# Mutating a helical minibinder against a MerR family transcriptional regulator

Target sequence: MINAQGQLSADTGAQASYSISELSREFEVTTRTIRFYEDEGLLRPERVGRQRVYSPGDRVRLKLILRGKRLGFSISEIGDIIQMYDSTPGESGQLTYFIDRIQQRRHALQQQHDDIEVTLRELNQIEKQCRLQLQGLD

Starting binder sequence: MIELIIEFIRHLIRMIEDYALFMLELSEYASLRIREVRREGEDDAEERIRSIIRNYRAILRVIREMHNDYIRWLRSSIRRLREAIEEAEDADDN

A model of the two together, with the target as the first chain:
Amino acid sequence: MINAQGQLSADTGAQASYSISELSREFEVTTRTIRFYEDEGLLRPERVGRQRVYSPGDRVRLKLILRGKRLGFSISEIGDIIQMYDSTPGESGQLTYFIDRIQQRRHALQQQHDDIEVTLRELNQIEKQCRLQLQGLD
Amino acid sequence: MIELIIEFIRHLIRMIEDYALFMLELSEYASLRIREVRREGEDDAEERIRSIIRNYRAILRVIREMHNDYIRWLRSSIRRLREAIEEAEDADDN
């Protein structure tokens, strides 16, 4: 685990609120994408007049959403992770389900790694055989 | 062949970085949620904070396992790349 004590101070002096344009610029995503995450319940800006006002919590949620997508998590899985920080005591079913999904992902990645290794071994054998046949022609 | 190993290594490096950043961002969110729960001052604040910490630790443990898997796979892939290069160089010397 990366030590979180030093990293937790990075955003304490940040803004009290963010506009959709500020988040769009910072994270290089469209405002339509940010609105989509709001529609999915993952971001919960307040309305001040006609403007959407995003909290520091919304900014961190957006970071988690974008990172989780890069890691291959679905929007539903990312939502489950975020909800675990708001879970009532005694609600363990979501955590168990998330752990099971991670284990399935681990198995799939291990299989991909093994398949690549087998393929490279086979290609090396074919290359060596071709080199020997070419040398025999000389 | 060597190109396939190199492409897989690039994938592993990207995933290692993304998992590390994800763990940092998960820690940031946990800290923020704990501060918010304390500010709200509800009767069950301490119970909620203990739940946040427990869930955060469980999530990080699983994510850290994936991160370590990628690091182990990276080391294995680099070793195999070195072996493939050395085998090609030995064959050319003969």
């Amino acid at each position: 685990m990366i030590n979180a004590q030093g990293q937790l101070s990075a955003d304490t002096g940040a803004q009290a609120s963010y506009s959709i344009s500020e988040l769009s610029r910072e994270f290089e995503v469209t405002t339509r994408t940010i609105r989509f995450y709001e529609d999915e319940g993952l971001l919960r800006p307040e309305r001040v007049g006609r403007q959407r006002v995003y909290s520091p919590g919304d900014r961190v949620r957006l970071k988690l959403i974008l990172r989780g997508k890069r890691l291959g998590f679905s929007i539903s899985e990312i939502g489950d992770i975020i909800q675990m920080y708001d879970s009532t005591p005694g609600e363990s079913g979501q955590l168990t389900y998330f752990i099971d999904r991670i284990q399935q992902r681990r198995h799939a990645l291990q299989q991909q790694h093994d398949d690549i290794e087998v393929t490279l071994r086979e290609l090396n054998q074919i290359e060596k055989q071709c080199r020997l046949q070419l040398q025999g022609l000389d | 062949m060597i190109e396939l190993i190199i492409e897989f290594i690039r994938h592993l490096i990207r995933m290692i970085e993304d998992y590390a950043l994800f763990m940092l961002e998960l820690s940031e969110y946990a800290s923020l949620r704990i501060r918010e729960v304390r500010r709200e001052g509800e009767d069950d604040a301490e119970e909620r904070i203990r739940s946040i910490i427990r869930n955060y630790r469980a999530i990080l443990r699983v994510i850290r396992e994936m991160h370590n898997d990628y690091i182990r796979w990276l080391r294995s892939s680099i070793r195999r790349l070195r072996e493939a290069i050395e085998e090609a160089e030995d064959a050319d010397d003969n």

The site on this MerR family regulator is mostly helical. One part sets the basic target residues Arg61, Lys63, Arg67 and Arg70 beside Leu64, Leu71 and Tyr85. Another follows a helix from target Leu95 to Glu127. The 94-residue binder covers the site with two helices.

All structures and binding effects here are predictions, not measurements, and may be mistaken. Mutations always refer to the binder, and each mutant is compared with the parent sequence, the best design up to that point.

## 1. Glu25Gln

Glu25, in the first helix, lies against target Lys63 and forms a salt bridge with target Arg67. With glutamine, the modelled interface deteriorates. The binder shifts, and Gln25 touches target Lys63 and Leu64. Since the two side chains are similar in size, the lost charge is the likely cause.

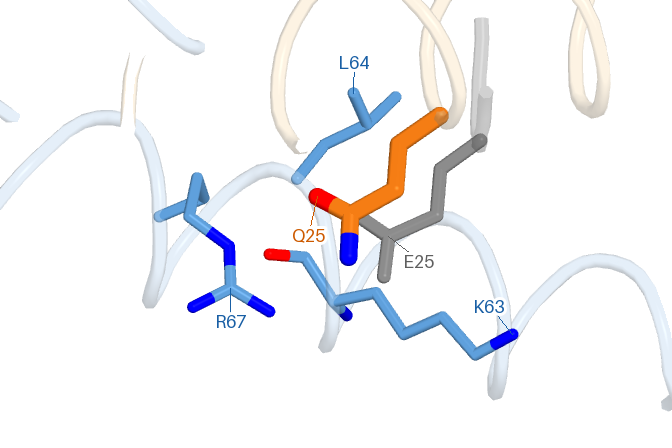
Glu25Gln near target Lys63, Leu64 and Arg67, with the old side chain gray, the new one orange and target residues blue. Dashes in these pictures mark polar contacts in a single prediction; the text counts only contacts that most of the models share.

## 2. Arg33His + Val62Phe + Ala91Asp

Arg33 pairs with target Asp86, Val62 rests on target Ile99 and Ile102, and Ala91 grazes target Arg131. The modelled interface deteriorates severely, leaving no reliable binding arrangement. A lost salt bridge or crowding by phenylalanine could be responsible, but the mutations cannot be separated.

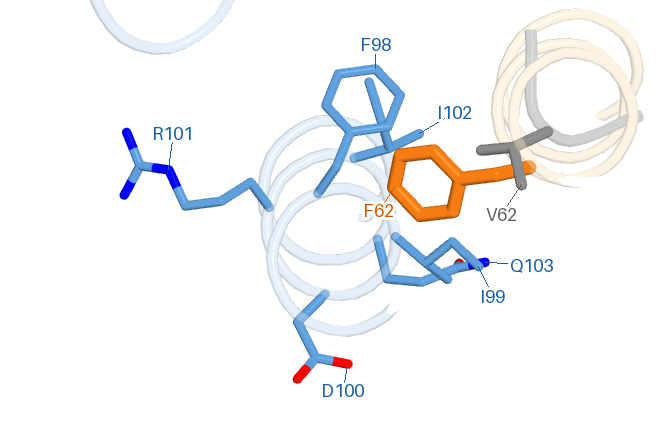
Val62Phe laid onto the parent's pose, beside target Phe98 to Gln103.

## 3. Glu25Asn

Asparagine replaces the glutamate that pairs with target Arg67, and the modelled interface deteriorates. Like glutamine, Asn25 touches target Lys63 and Leu64 but loses Arg67, again suggesting that a neutral amide cannot stand in for the acid.

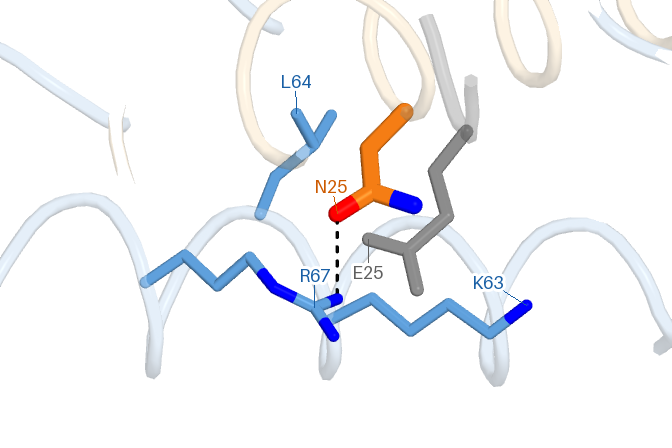
Glu25Asn with target Lys63, Leu64 and Arg67.

## 4. Glu25Leu + Tyr70Ser + Glu87Ile

Besides the Glu25 salt bridge, this mutant alters Tyr70, which contacts target Leu109, and Glu87, which brushes target Asn124. The modelled interface deteriorates. Leu25 reaches target Lys63, Leu64 and Arg67 without pairing charges, Ser70 has no stable contact, and Ile87 remains peripheral. Binder Met15 also leaves target Leu71. Several losses may contribute.

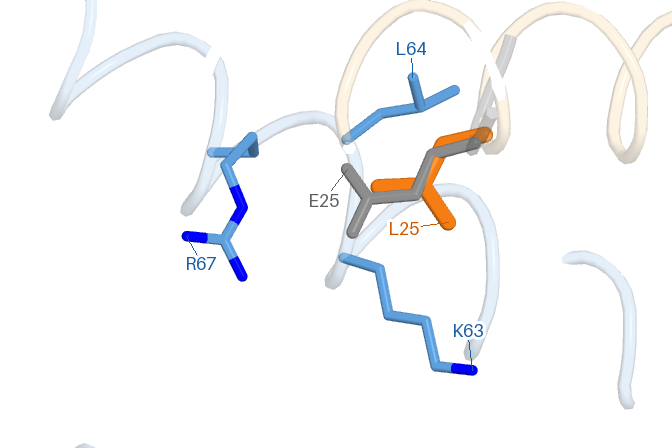
Glu25Leu with target Lys63, Leu64 and Arg67.

## 5. Glu25Leu

Here leucine alone replaces the glutamate facing target Lys63 and Arg67. The modelled interface deteriorates sharply. Leu25 touches both, but the binder moves and its Glu28 also loses a salt bridge to target Lys63. Hydrophobic contact apparently cannot replace charge pairing here. Why the preceding triple mutant suffers less is unclear.

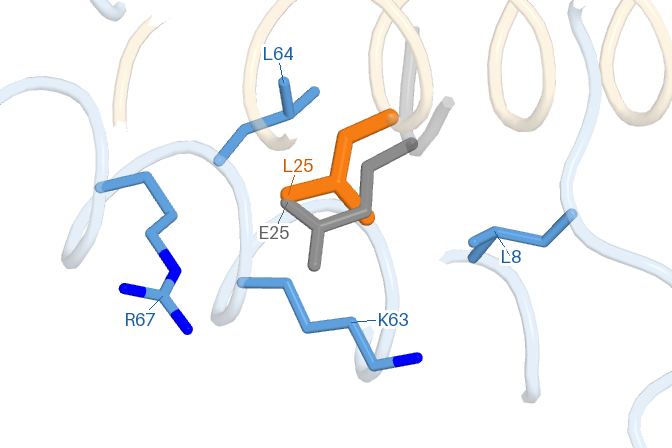
Glu25Leu with target Leu8, Lys63, Leu64 and Arg67.

## 6. Asp69Glu

Asp69, in the second helix, forms a salt bridge with target Arg106. Lengthening it leaves the modelled interface essentially unchanged, and the parent sequence stays. The binder shifts, Glu69 finds no lasting partner, and binder Trp73 leaves target His113. This bridge seems dispensable, perhaps because binder Glu65 pairs with the same arginine.

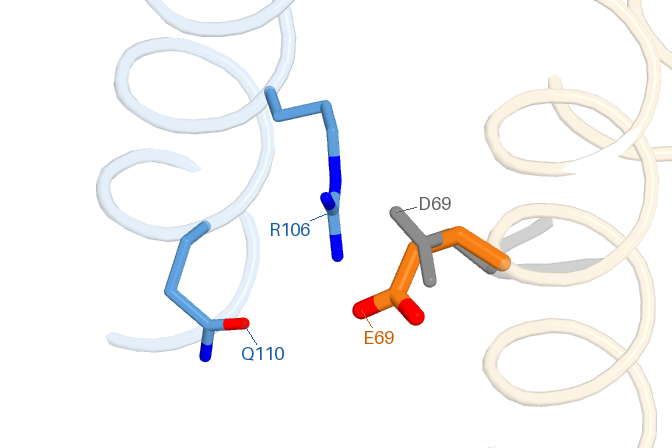
Asp69Glu with target Arg106 and Gln110.

## 7. Leu21Ile + Leu24His + Asn55Phe

Leu21 lies against target Arg67, Leu24 has no stable contact, and Asn55 hydrogen-bonds to the backbone of target Met84. Together the mutations make the modelled interface deteriorate drastically, and no dependable placement emerges. Phenylalanine adds bulk and cannot make the asparagine's hydrogen bond, a plausible but unisolated cause.

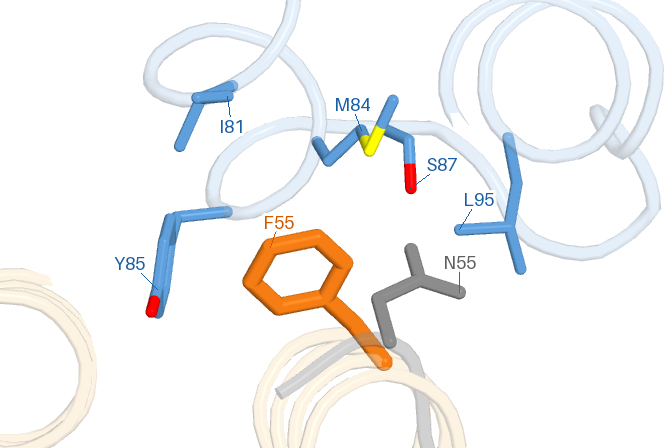
Asn55Phe laid onto the parent's pose, near target Ile81, Met84, Tyr85, Ser87 and Leu95.

## 8. Arg64Trp

Binder Arg64 makes no persistent contact with the target. With tryptophan, the modelled interface holds level, so the mutation is not kept. Although the binder shifts, Trp64 also finds no partner, which probably explains the indifference.

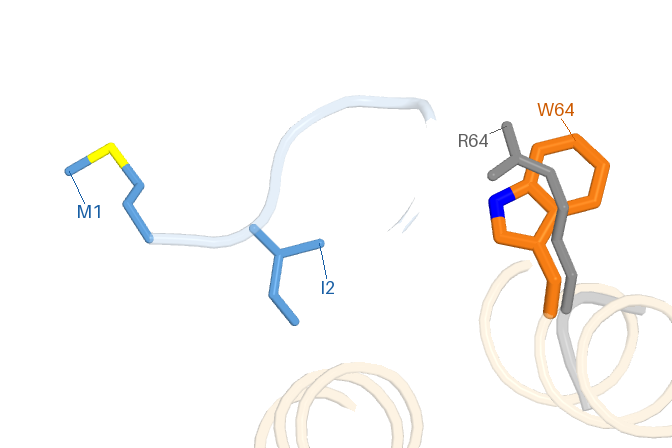
Arg64Trp with target Met1 and Ile2.

## 9. Tyr29Leu

Tyr29 sits among target Val60, Arg61, Leu64, Ile82 and Tyr85, hydrogen-bonding to Arg61. The modelled interface improves, and this mutant becomes the parent sequence. Leu29 gives up Ile82 and the hydrogen bond but keeps the other contacts. The binder resettles, bringing its Glu25 against target Leu64 and its Leu32 against target Val60. That adjustment may help, though the contacts alone do not explain the gain.

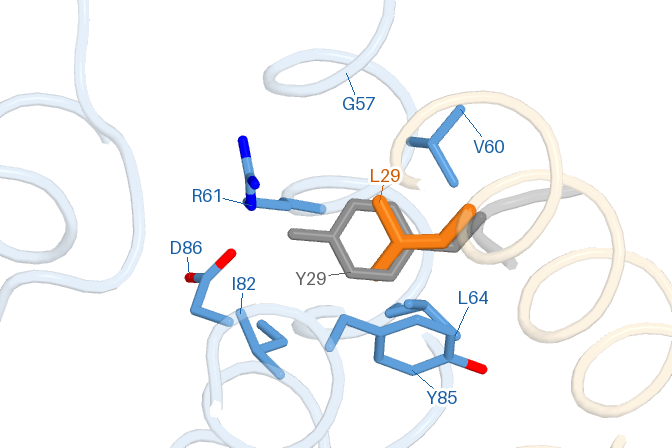
Tyr29Leu among target Val60, Arg61, Leu64, Ile82, Tyr85 and Asp86.

## 10. Leu26Ile

Leu26 nestles against target Leu64 and Tyr85, and its backbone hydrogen-bonds to the tyrosine. Although isoleucine is an isomer of leucine, the modelled interface deteriorates greatly. Ile26 keeps the hydrogen bond but loses both side-chain contacts. Branching closer to the backbone probably leaves it the wrong shape to fill this space.

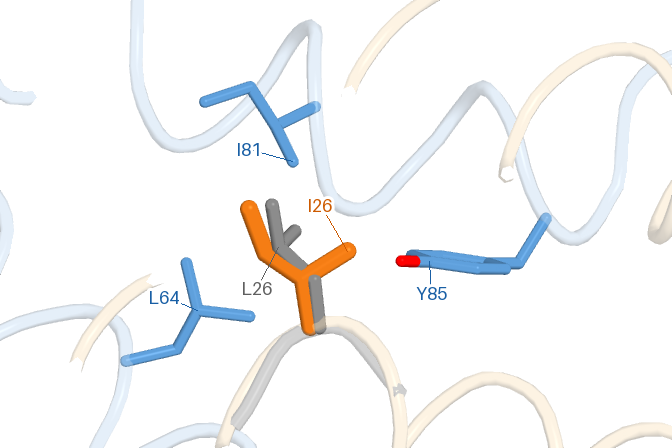
Leu26Ile with target Leu64, Ile81 and Tyr85.

## 11. Tyr56His

In the current parent, Tyr56 only skims target Tyr85. Histidine improves the modelled interface and is carried forward. His56 both rests against target Tyr85 and hydrogen-bonds to it, while the backbone bond from binder Leu26 disappears. Binder Ile59 gains target Tyr85 and Phe98, suggesting that the smaller ring lets the second helix settle closer.

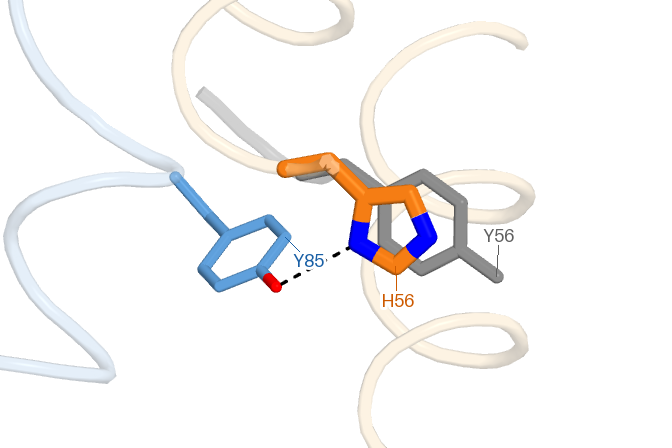
Tyr56His beside target Tyr85.

## 12. Phe8Tyr + Phe22Leu + Glu47Tyr

Phe8 contacts target Ile116 and Leu120; Phe22 spans target Leu64, Arg67, Gly68, Leu71 and Ile81; and Glu47 touches target Pro89. The modelled interface improves, and all three mutations enter the parent sequence. Tyr8 hydrogen-bonds to target His113, Leu22 retains only target Arg67 and Leu71, and Tyr47 lies against the proline. The new hydrogen bond may contribute, but this mutant cannot assign credit.

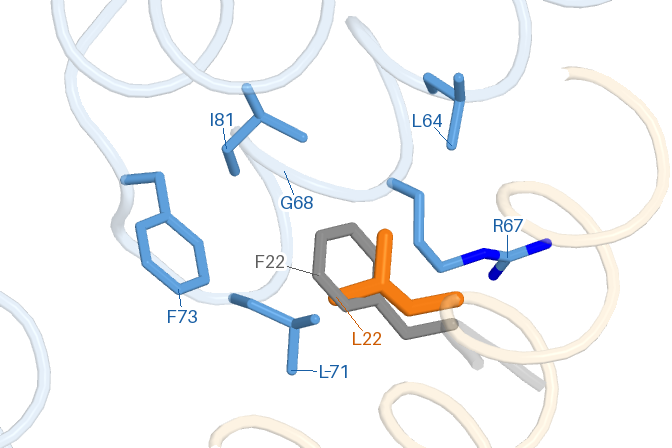
Phe22Leu with target Leu64, Arg67, Gly68, Leu71, Phe73 and Ile81.

## 13. Leu22Phe

Leu22, touching target Arg67 and Leu71, reverts to phenylalanine. The modelled interface is about the same, and leucine stays. The ring regains target Leu64 and Ile81 without evident benefit, so the preceding gain probably comes from Tyr8, Tyr47 or both.

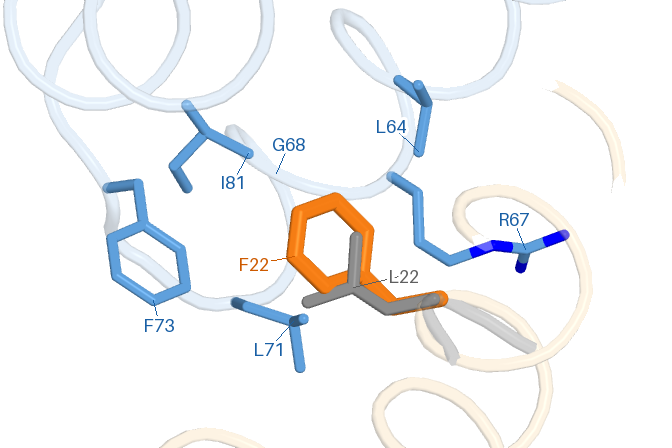
Leu22Phe with target Leu64, Arg67, Gly68, Leu71, Phe73 and Ile81.

## 14. Leu22Phe + Leu29Tyr + Glu65Gln

Leu22 contacts target Arg67 and Leu71, and Leu29 contacts target Val60, Arg61, Leu64 and Tyr85. Glu65 hydrogen-bonds to target Gln103 and pairs with target Arg106. No clear change in the modelled interface follows, and the parent stands. Both rings extend their contacts, with Tyr29 hydrogen-bonding to target Arg61 and Asp86. Gln65 hydrogen-bonds to both former partners, which may compensate for its missing charge.

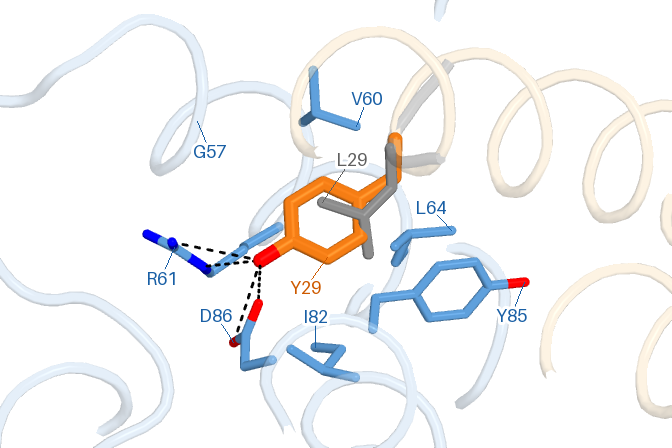
Leu29Tyr among target Val60, Arg61, Leu64, Ile82, Tyr85 and Asp86.

## 15. Tyr19Phe + Ile63Met + Arg80Leu

Tyr19 touches target Leu71, Ile63 has no regular partner, and Arg80 pairs with target Glu117 while lying near the like-charged target Arg121. The modelled interface neither improves nor deteriorates appreciably, so none is adopted. Phe19 and Met63 reach target Phe73, Leu80 meets target Leu120 and Arg121, and binder Glu83 pairs with that arginine. These gains may simply offset the lost bridge.

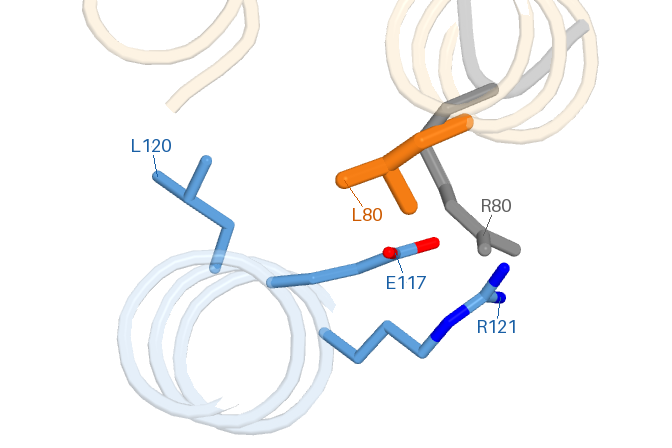
Arg80Leu with target Glu117, Leu120 and Arg121.

## 16. Asp18Leu + His56Leu + Glu65Arg

Asp18 forms salt bridges with target Arg67 and Arg70, His56 hydrogen-bonds to target Tyr85, and Glu65 pairs with target Arg106. The modelled interface deteriorates so far that no trustworthy complex is obtained. The leucines cannot make those polar interactions, and Arg65 would face a like charge. Any or all could be responsible.

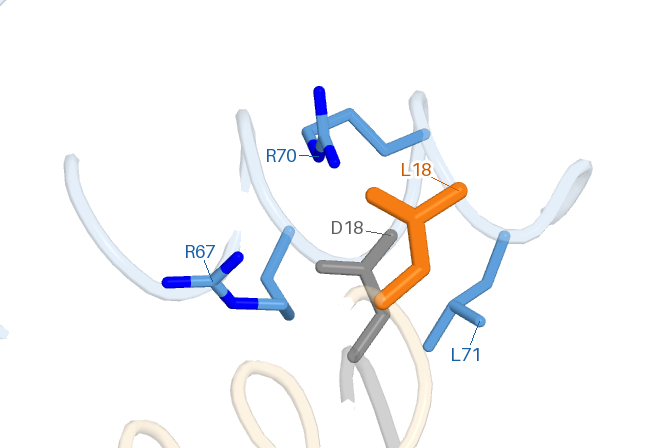
Asp18Leu laid onto the parent's pose, near target Arg67, Arg70 and Leu71.

## 17. Val62Leu

Val62 rests on target Ile99 and Ile102. Leucine leaves the modelled interface much as it was and is not retained. Leu62 additionally reaches target Phe98, so this patch appears to accept a somewhat larger aliphatic side chain without rewarding it.

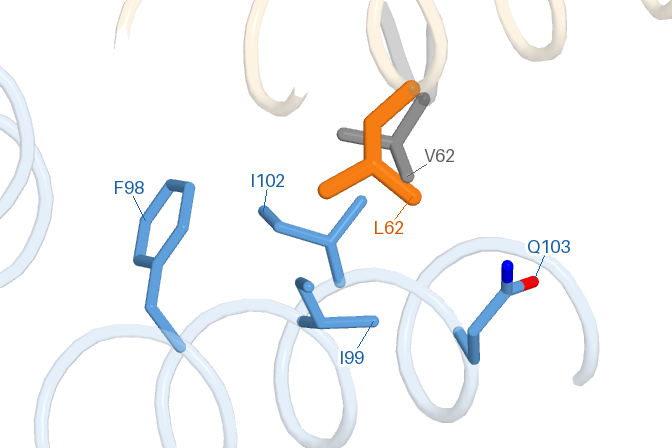
Val62Leu with target Phe98, Ile99, Ile102 and Gln103.

## 18. Leu29Tyr

Leu29, set among target Val60, Arg61, Leu64 and Tyr85, reverts on its own. The modelled interface shows no real change, and the parent is kept. Tyr29 adds target Ile82 and hydrogen bonds to target Arg61 and Asp86, while binder Glu25 and Leu32 lose their contacts with target Leu64 and Val60, respectively. Leucine's earlier advantage seems to depend on the surrounding sequence.

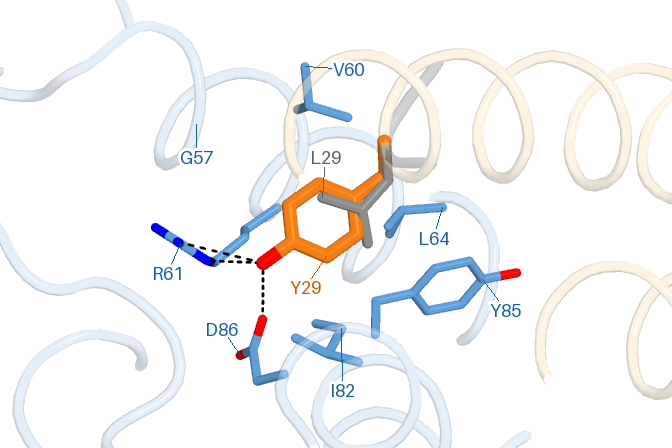
Leu29Tyr among target Val60, Arg61, Leu64, Ile82, Tyr85 and Asp86.

## What the target wants from a binder

The best design is mutant 12, carrying Phe8Tyr + Phe22Leu + Tyr29Leu + Glu47Tyr + Tyr56His. Its interface is confidently modelled and greatly improved over the start.

Final binder sequence: MIELIIEYIRHLIRMIEDYALLMLELSELASLRIREVRREGEDDAEYRIRSIIRNHRAILRVIREMHNDYIRWLRSSIRRLREAIEEAEDADDN

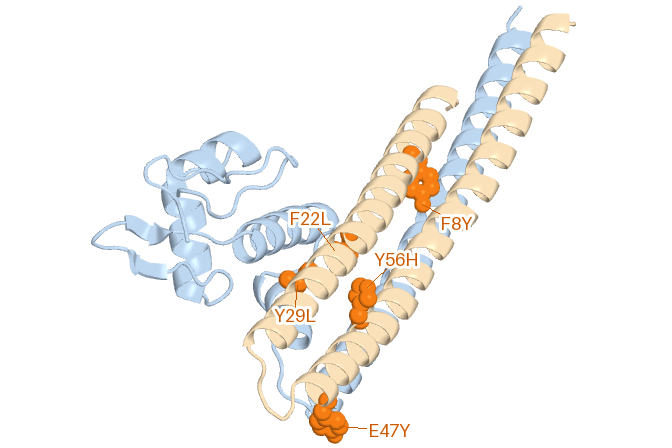
The final complex, with the target pale blue, the binder pale orange and side chains that differ from the start as orange spheres.

The predictions favor acidic side chains opposite the target's basic patch. Glu25, facing target Arg67, has the strongest support, since every replacement tried does worse. Binder Asp18 and Glu28 add salt bridges, though neither is tested alone.

Around target Leu64 and Tyr85, the predictions favor a close fit, with leucine at binder position 26 and a hydrogen-bonding histidine at 56. Positions 22 and 29 accept leucine or the original aromatic residue in the final background, and 62 accepts valine or leucine. The tyrosines at 8 and 47, facing target His113 and Pro89, are supported only jointly.

The clearest things to avoid are a neutral residue at binder position 25 and isoleucine at 26. Combinations that put phenylalanine at 55 or 62, or strip polar partners from the target's arginines and Tyr85, also fare badly in the models. Extra contacts alone, as at 22 and 62, bring no predicted gain in binding.